# Side-chain swaps in a minibinder against a Nocardioides NAD(P)-binding protein

The target is an NAD(P)-binding domain-containing protein from Nocardioides, possibly a single domain of it. The site is a mostly helical surface with a mix of nonpolar, polar and charged residues.

Target sequence: MTATVLIGPRTRLGREVLRRTKGTDVLALARHAEDAALVSALPELGAAAVADGSSTDLRACVAGLGTGPVRVVVAALGPVHPETPRAAVDAPAVLRDLAFVEQVLDAGRPVRVVLVSTVLALAPGEDRRYYGGWKAVVEQQLQQLVDDRTAAGGDASLSVVYPGRLLDAAERKGRLKLHTSYSTLARIVLTKLDGAPSGRPVGIDSRFWLLVNSISLALRSLTPSTRRSIPPPPSIGVNGPGHSGESG

Starting minibinder, 67 residues: MERKSYRTVLFQYAAKLLPKGIKDPDKARREFLKYYLELGERSEESIERALILFDFFVAFLNGKPKR

The two are predicted to dock like this:
Amino acid sequence: MTATVLIGPRTRLGREVLRRTKGTDVLALARHAEDAALVSALPELGAAAVADGSSTDLRACVAGLGTGPVRVVVAALGPVHPETPRAAVDAPAVLRDLAFVEQVLDAGRPVRVVLVSTVLALAPGEDRRYYGGWKAVVEQQLQQLVDDRTAAGGDASLSVVYPGRLLDAAERKGRLKLHTSYSTLARIVLTKLDGAPSGRPVGIDSRFWLLVNSISLALRSLTPSTRRSIPPPPSIGVNGPGHSGESG
Amino acid sequence: MERKSYRTVLFQYAAKLLPKGIKDPDKARREFLKYYLELGERSEESIERALILFDFFVAFLNGKPKR
Repeated sequence: MTATVLIGPRTRLGREVLRRTKGTDVLALARHAEDAALVSALPELGAAAVADGSSTDLRACVAGLGTGPVRVVVAALGPVHPETPRAAVDAPAVLRDLAFVEQVLDAGRPVRVVLVSTVLALAPGEDRRYYGGWKAVVEQQLQQLVDDRTAAGGDASLSVVYPGRLLDAAERKGRLKLHTSYSTLARIVLTKLDGAPSGRPVGIDSRFWLLVNSISLALRSLTPSTRRSIPPPPSIGVNGPGHSGESG
Repeated sequence: MERKSYRTVLFQYAAKLLPKGIKDPDKARREFLKYYLELGERSEESIERALILFDFFVAFLNGKPKR
């Protein structure tokens, strides 16, 4: 039976994953004791175990999740909100979460990792370069951990999903369905863990953003002297990437 | 004293650089390498991994995302 290790259980995506994995072996990873108390209070937690990564041997916790393959859902690694100021990234927390994944990879079981990234890691806007960059770095480091494990003879893989703007069901009422819901993303993530490794954009807004960014890059390569200062484009949504920001 | 991994050193170093940006990548690279080597003995592999990750950060700070 496949077990699930969830990094970022308190996020909106993490809570959706908990709902969809009820009745299975689940380990929700907290970063420290205060976080563990908040995770333990989640109504979505059900029977899932909670690990305090600051004081717990994660290998032992994973060993307690049966003997089958392990699914690792990385719902929160690096900046979790695109509006987070540049100085608010908690590098120690990111490093701790990477160390947790490394411990799971060392468990001697087949491991399937899914990273929830962002379309901005593929094609950042000027005002979102910091957020996209951290997500891309996290992806690169996760891929290196997986590659190191497979080079050592392990059975491991990384899949990445690249959503655009995410909305709750309440936020989506009466709106065009350009944006992906957290519920839909959780379903896609769990489906990815059961299939072949892949990386793909998720949502109409992310595919449109990649198209626009590809056109913008092509146009900029034809007119390099016009790149001195470009105003940000009108926002598609509150958290949408800027169009003219992608002129770089 | 325990040596910090290349990942730890670079993530902490990058957190200081990201708000300010990088105007001279070659100089910043040399300064990072000097700082990294001053913290303790480093294997050739860890030096290579650190510099690859540093160059990756610099590319993003200058608006050249990795694909």

None of these binders was made or assayed, and all structures and outcomes are computed. Each candidate is built from the best design so far, the parent, and compared with it. Swaps are always in the binder.

## 1. Y6L/R67Y

Y6 sits in helix 1 and R67 at the C-terminus. The start has no reliable docked pose, so neither has assignable contacts. The mutant is classed as affinity-reducing in the prediction. It cannot be placed reliably either, which leaves the drop unexplained.

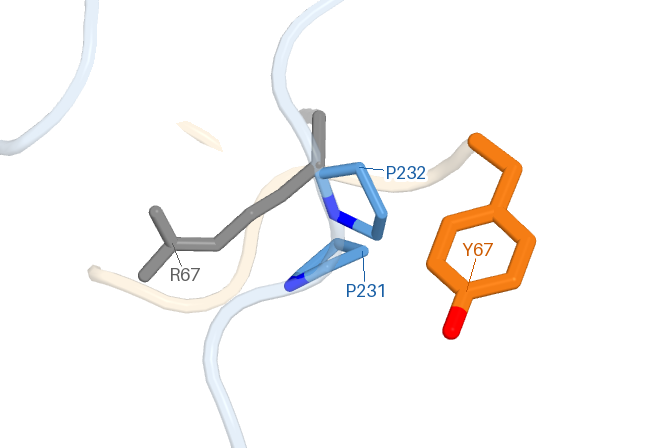
R67Y near target P231 and P232, with the old binder laid onto the new pose (old side chain gray, new orange, target residues blue). Dashes in these pictures mark polar contacts in a single prediction; the text goes by what most predictions agree on, which may be fewer bonds.

## 2. I52R/F56I

Both are hydrophobic helix 3 residues, again without known contacts. With I52R/F56I in place, the binder is predicted to outperform the parent by a wide margin, and it becomes the new parent.

A defined pose appears, with I56 against target A136, V137 and Q140, and R52 grazing Q140 and Q144. Isoleucine may fit where a ring is too bulky, and arginine may suit the polar rim, but their contributions cannot be separated.

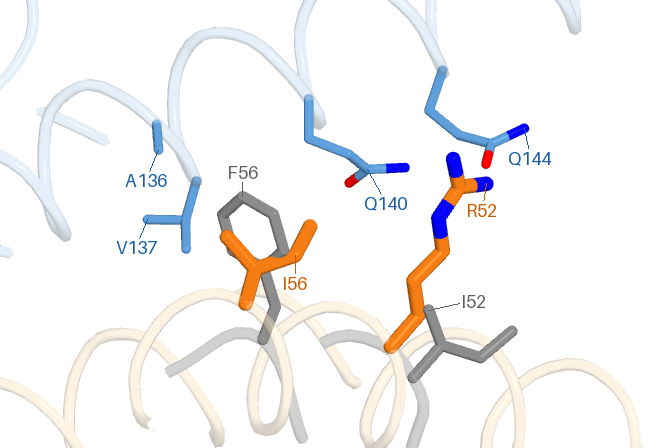
F56I and I52R with target A136, V137, Q140 and Q144.

## 3. F11Y/F57N

F11 in helix 1 nestles among target V94, L95, L98, W134, V137 and Q141, while F57 in helix 3 covers Y130, G133, W134 and V137. Once the swaps are introduced, the modelled interaction weakens sharply, and the pose becomes uncertain. Both put polar groups on a largely greasy patch, where shedding water probably costs more than it returns.

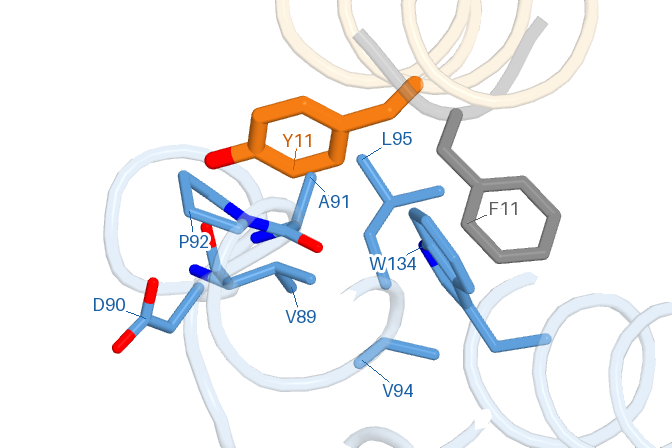
F11Y laid onto the parent's pose, with target V89, D90, A91, P92, V94, L95 and W134.

## 4. R7T/R49I

R7 in helix 1 lies along target L95 and L98 and hydrogen-bonds to Q141. R49 in helix 3 contacts target Q144 and forms a salt bridge with D148. This candidate is predicted to be a far poorer binder than the parent, and it has no dependable pose. Short, branched side chains presumably cannot reach the polar partners that arginine can.

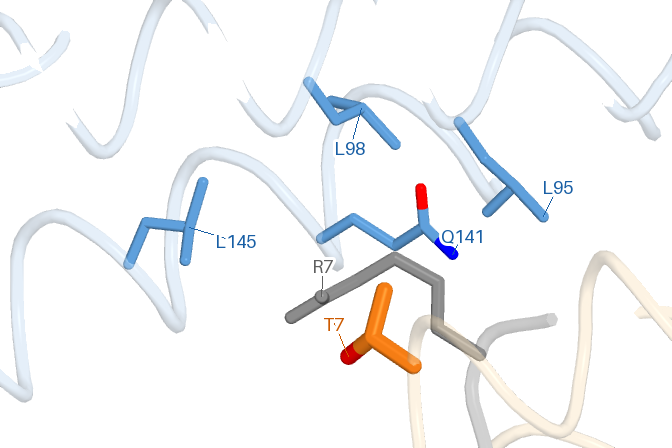
R7T with target L95, L98, Q141 and L145.

## 5. P19K/F60N

P19 in helix 1 just brushes target R86, and F60 in helix 3 rests on A121, P124, G132, G133 and A136. Predicted affinity for the variant goes down steeply, and its placement is unresolved. Losing the ring's broad contact could matter in this parent, as could putting lysine near a target arginine.

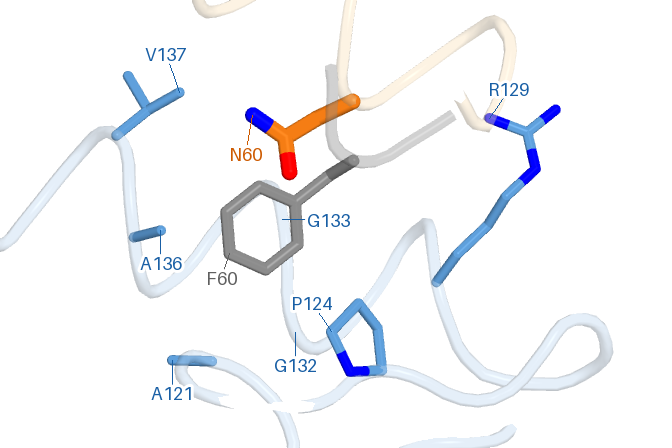
F60N with target A121, P124, R129, G132, G133, A136 and V137.

## 6. L18P/L61V

L18 in helix 1 has a backbone hydrogen bond with target R86. L61 in helix 3 has one with target R129 and leans on R129 and Y130. The prediction classes this mutant as strongly affinity-reducing.

V61 keeps only the hydrogen bond, and P18 makes no lasting contact. Binder F11 also loses target Q141, and binder A14 loses Y130 and W134. Valine may be too short, and proline may disturb helix 1.

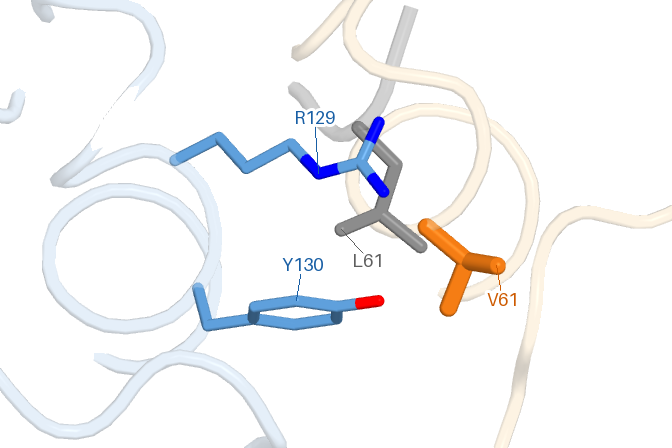
L61V with target R129 and Y130.

## 7. F57I/F60I

These rings sit a turn apart, sharing target G133, with F57 also reaching Y130, W134 and V137. With two isoleucines in place, the binder is expected to underperform the parent badly.

I57 touches only target V137 and I60 only G133. The pose moves, and binder Y6, A14 and L53 lose contacts too. Glycine leaves a flat spot on a helix, which a ring probably covers better than a branched side chain.

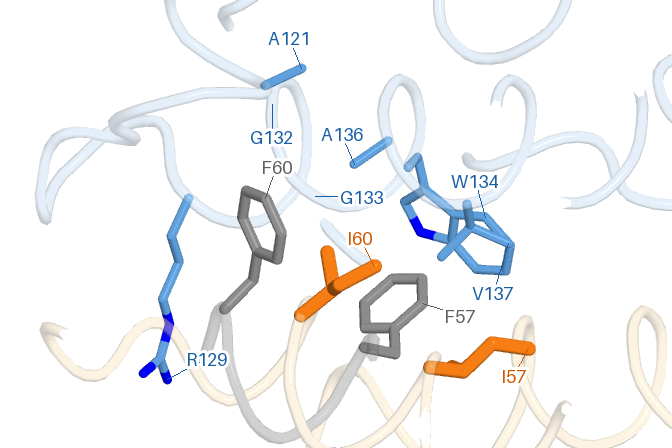
F60I and F57I with target A121, R129, G132, G133, W134, A136 and V137.

## 8. L18F/F57V

L18 supplies the backbone hydrogen bond with target R86, and F57 meets the target aromatics Y130 and W134. Once L18F/F57V is introduced, the computed interaction weakens greatly, with no trustworthy pose. A gap left by the smaller valine is a plausible cause, although F18 may contribute.

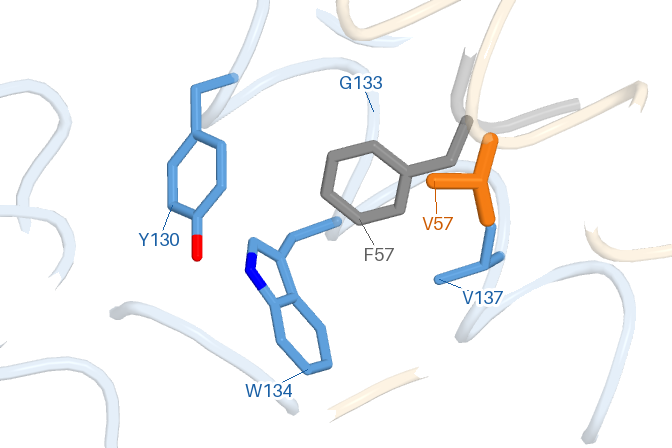
F57V laid onto the parent's pose, with target Y130, G133, W134 and V137.

## 9. F60D/R67W

F60 covers target G132 and G133, while R67 pairs with target E139 and hydrogen-bonds to Y162. The prediction is for a much poorer binder than the parent, and no clear pose emerges. Aspartate would bring charge to a nonpolar patch and tryptophan cannot form the salt bridge, so either could be responsible.

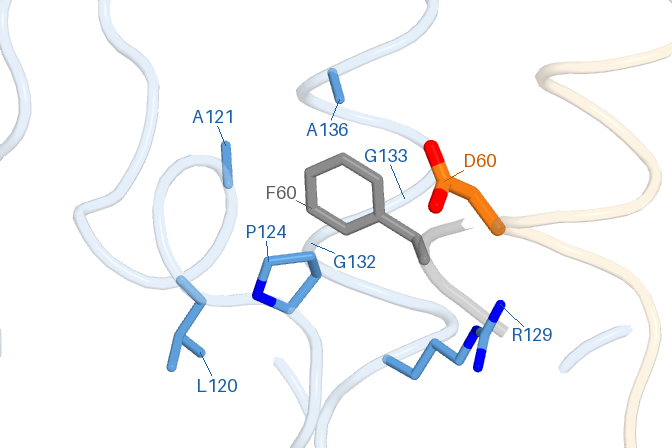
F60D with target L120, A121, P124, R129, G132, G133 and A136.

## 10. Y6S/F57S

Y6 lies against target Q141 and hydrogen-bonds to it, and F57 spans the patch from target Y130 to V137. Predicted affinity for the double serine variant falls a long way. The binder cannot be placed with confidence, probably because serine is too small and polar to stand in for these rings.

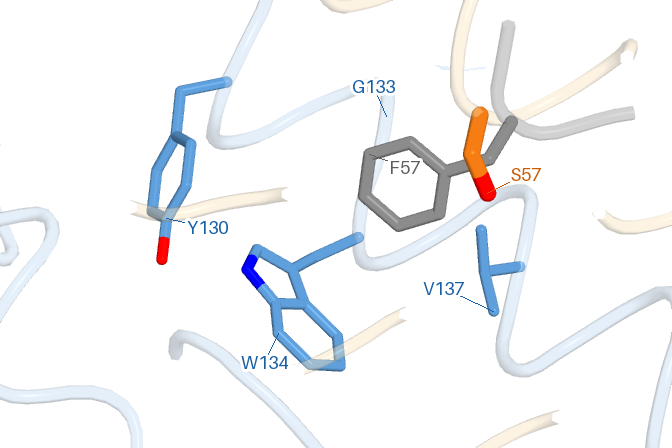
F57S with target Y130, G133, W134 and V137.

## 11. L10F/F60N

L10 in helix 1 has no persistent target contact, whereas F60 touches target A121, P124, G132, G133 and A136. The mutant is classed as affinity-enhancing in the prediction, and both swaps carry forward.

F10 now reaches target V137, and N60 keeps just the glycines. Binder F11 loses target Q141, and the backbone hydrogen bonds of binder A14 and L18 go. Since F60N fares badly alongside P19K, its partner swap seems to matter: the new ring at position 10 may compensate for the one removed.

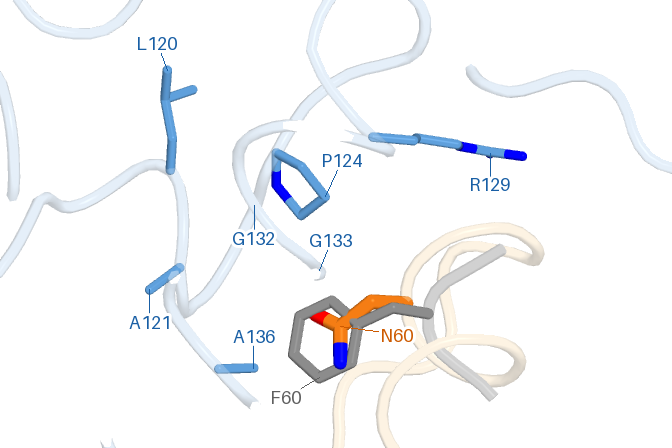
F60N with target L120, A121, P124, R129, G132, G133 and A136.

## 12. L18P/R52H

In the new parent, L18 only skims target Y130, and R52 hydrogen-bonds to Q144. With L18P/R52H in place, the binder is predicted to roughly match the parent, which is retained.

H52 rests on target Q140, and P18 grazes R86. Both positions look peripheral here. That casts suspicion on L61V in candidate 6, though the parent differs.

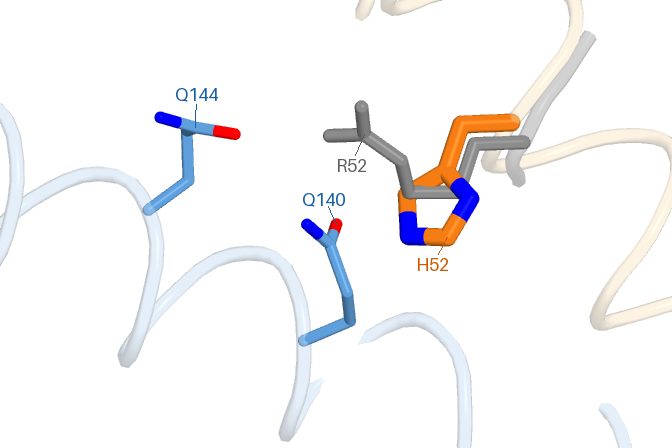
R52H with target Q140 and Q144.

## 13. R49M/P65V

R49 contacts target Q144 and pairs with D148, while loop residue P65 lightly touches target L122. Once these swaps are introduced, the predicted interaction weakens.

M49 keeps Q144 but cannot form the salt bridge, V65 behaves much like proline, and binder L53 loses target V137. The missing charge is the likeliest explanation.

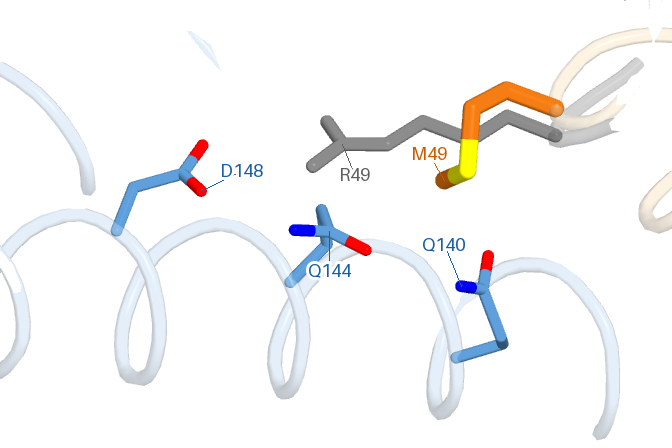
R49M with target Q140, Q144 and D148.

## 14. F10L/L53M

F10 and helix 3 residue L53 both press on target V137, and L53 also meets Q141. This candidate is expected to bind far more poorly than the parent, and it lacks a reliable pose. As in candidate 5, L10 is paired with N60, which supports a role for the F10 ring, though the flexible M53 may also cost something.

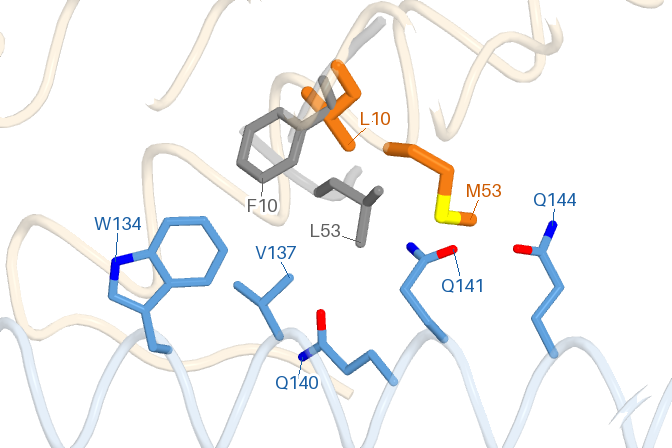
L53M and F10L with target W134, V137, Q140, Q141 and Q144.

## 15. F57H/L61R

F57 covers target Y130, G133, W134 and V137, with L61 also on Y130. Predicted affinity for the variant drops heavily.

H57 keeps all but Y130, R61 still touches Y130, and binder R67 loses its salt bridge with target E139. With so much contact preserved, the trouble may be the greater polarity of the new side chains.

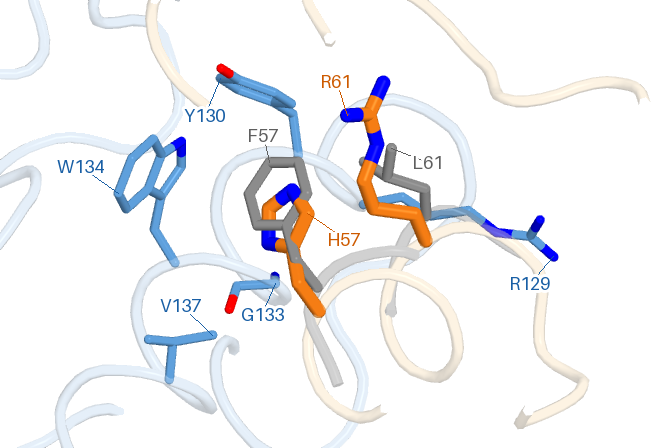
F57H and L61R with target R129, Y130, G133, W134 and V137.

## 16. L61W/R67K

L61 leans on target Y130, and R67 pairs with E139. The computed classification for this mutant is affinity-reducing.

W61 spreads over target R86, R129 and Y130. Binder A14 and L18 gain backbone hydrogen bonds with R86, and binder A15 replaces A14 against target W134. K67, however, holds no stable contact, so the lost salt bridge may outweigh the added surface.

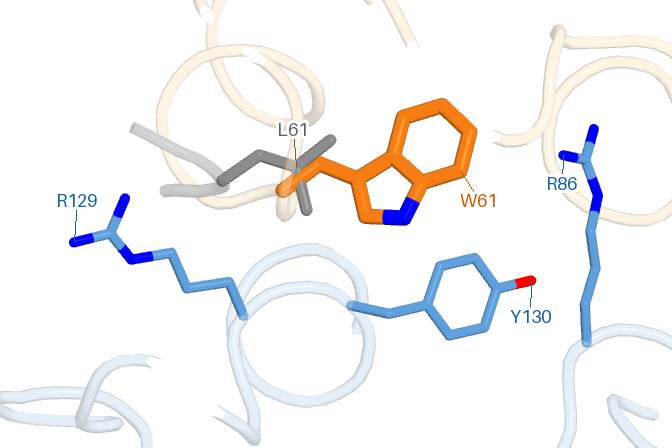
L61W with target R86, R129 and Y130.

## 17. P19W/R67K

P19 makes only glancing contact with target Y130, and R67 has its salt bridge to E139. With P19W/R67K in place, the binder is predicted to underperform the parent.

W19 lies on target R86, A87 and A88 in an altered pose, and K67 again finds no steady partner. Both R67K candidates fall short, suggesting that arginine's reach and forked tip matter beyond its charge, although neither isolates the swap.

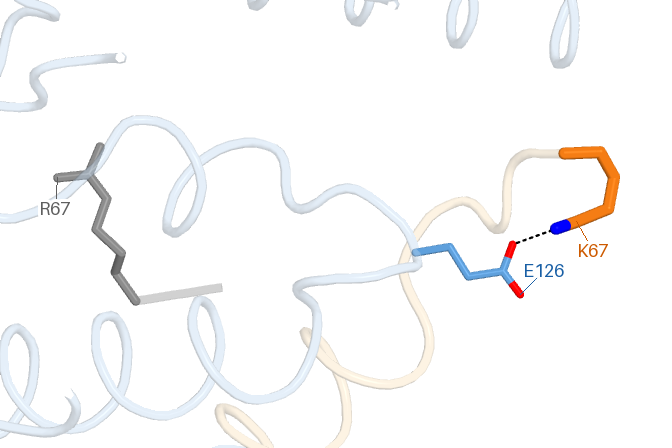
R67K near target E126, with the old binder laid onto the new pose.

## 18. F10V/R49K

F10 sits on target V137, and R49 engages Q144 and D148. The prediction makes this a far poorer binder than the parent.

K49 keeps the salt bridge but loses Q144, and V10 has no lasting contact. The binder repositions: its L18, P19 and L61 gain contacts, while its Y6 and A14 lose target Q141 and W134, respectively. Since the charge pair survives, the missing ring is the stronger suspect.

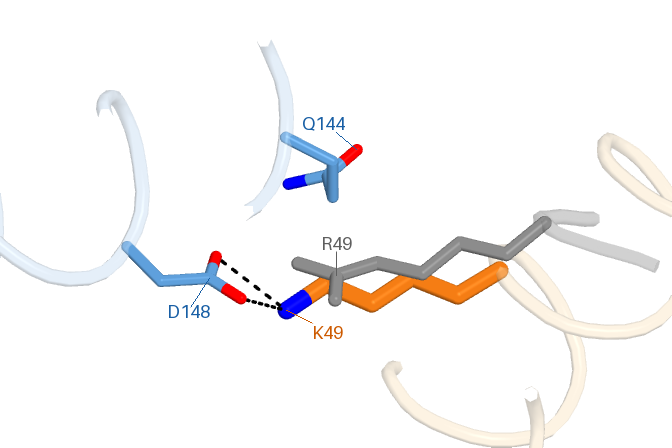
R49K with target Q144 and D148.

## The best design and what the target wants

Candidate 11 ranks highest, with far better predicted binding than the start. It carries L10F/I52R/F56I/F60N.

Final sequence: MERKSYRTVFFQYAAKLLPKGIKDPDKARREFLKYYLELGERSEESIERALRLFDIFVANLNGKPKR

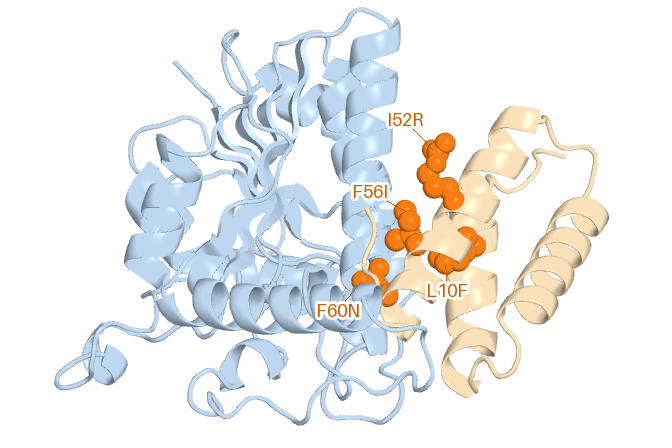
The final complex, with the target pale blue, the binder pale orange and side chains that differ from the start as orange spheres.

The predictions favor a hydrophobic center around target W134 and V137, supplied by aromatic rings at binder positions 10, 11 and 57 and aliphatic side chains at 53 and 56. Beside them, binder A14 meets target W134 and binder L61 meets Y130.

At the rim, they favor long polar side chains: binder Y6 and R7 hydrogen-bonding to target Q141, binder R49 paired with target D148, and binder R67 with target E139. Binder positions 18 and 52 look tolerant in the final design, while N60 does well only in designs that also have F10.

The predictions disfavor small or polar replacements in the center, particularly at F57, where every candidate with a swap falls far behind. They also disfavor trading the R67 salt bridge for extra peripheral contact. All swaps come in pairs, so these single-position preferences remain inferences.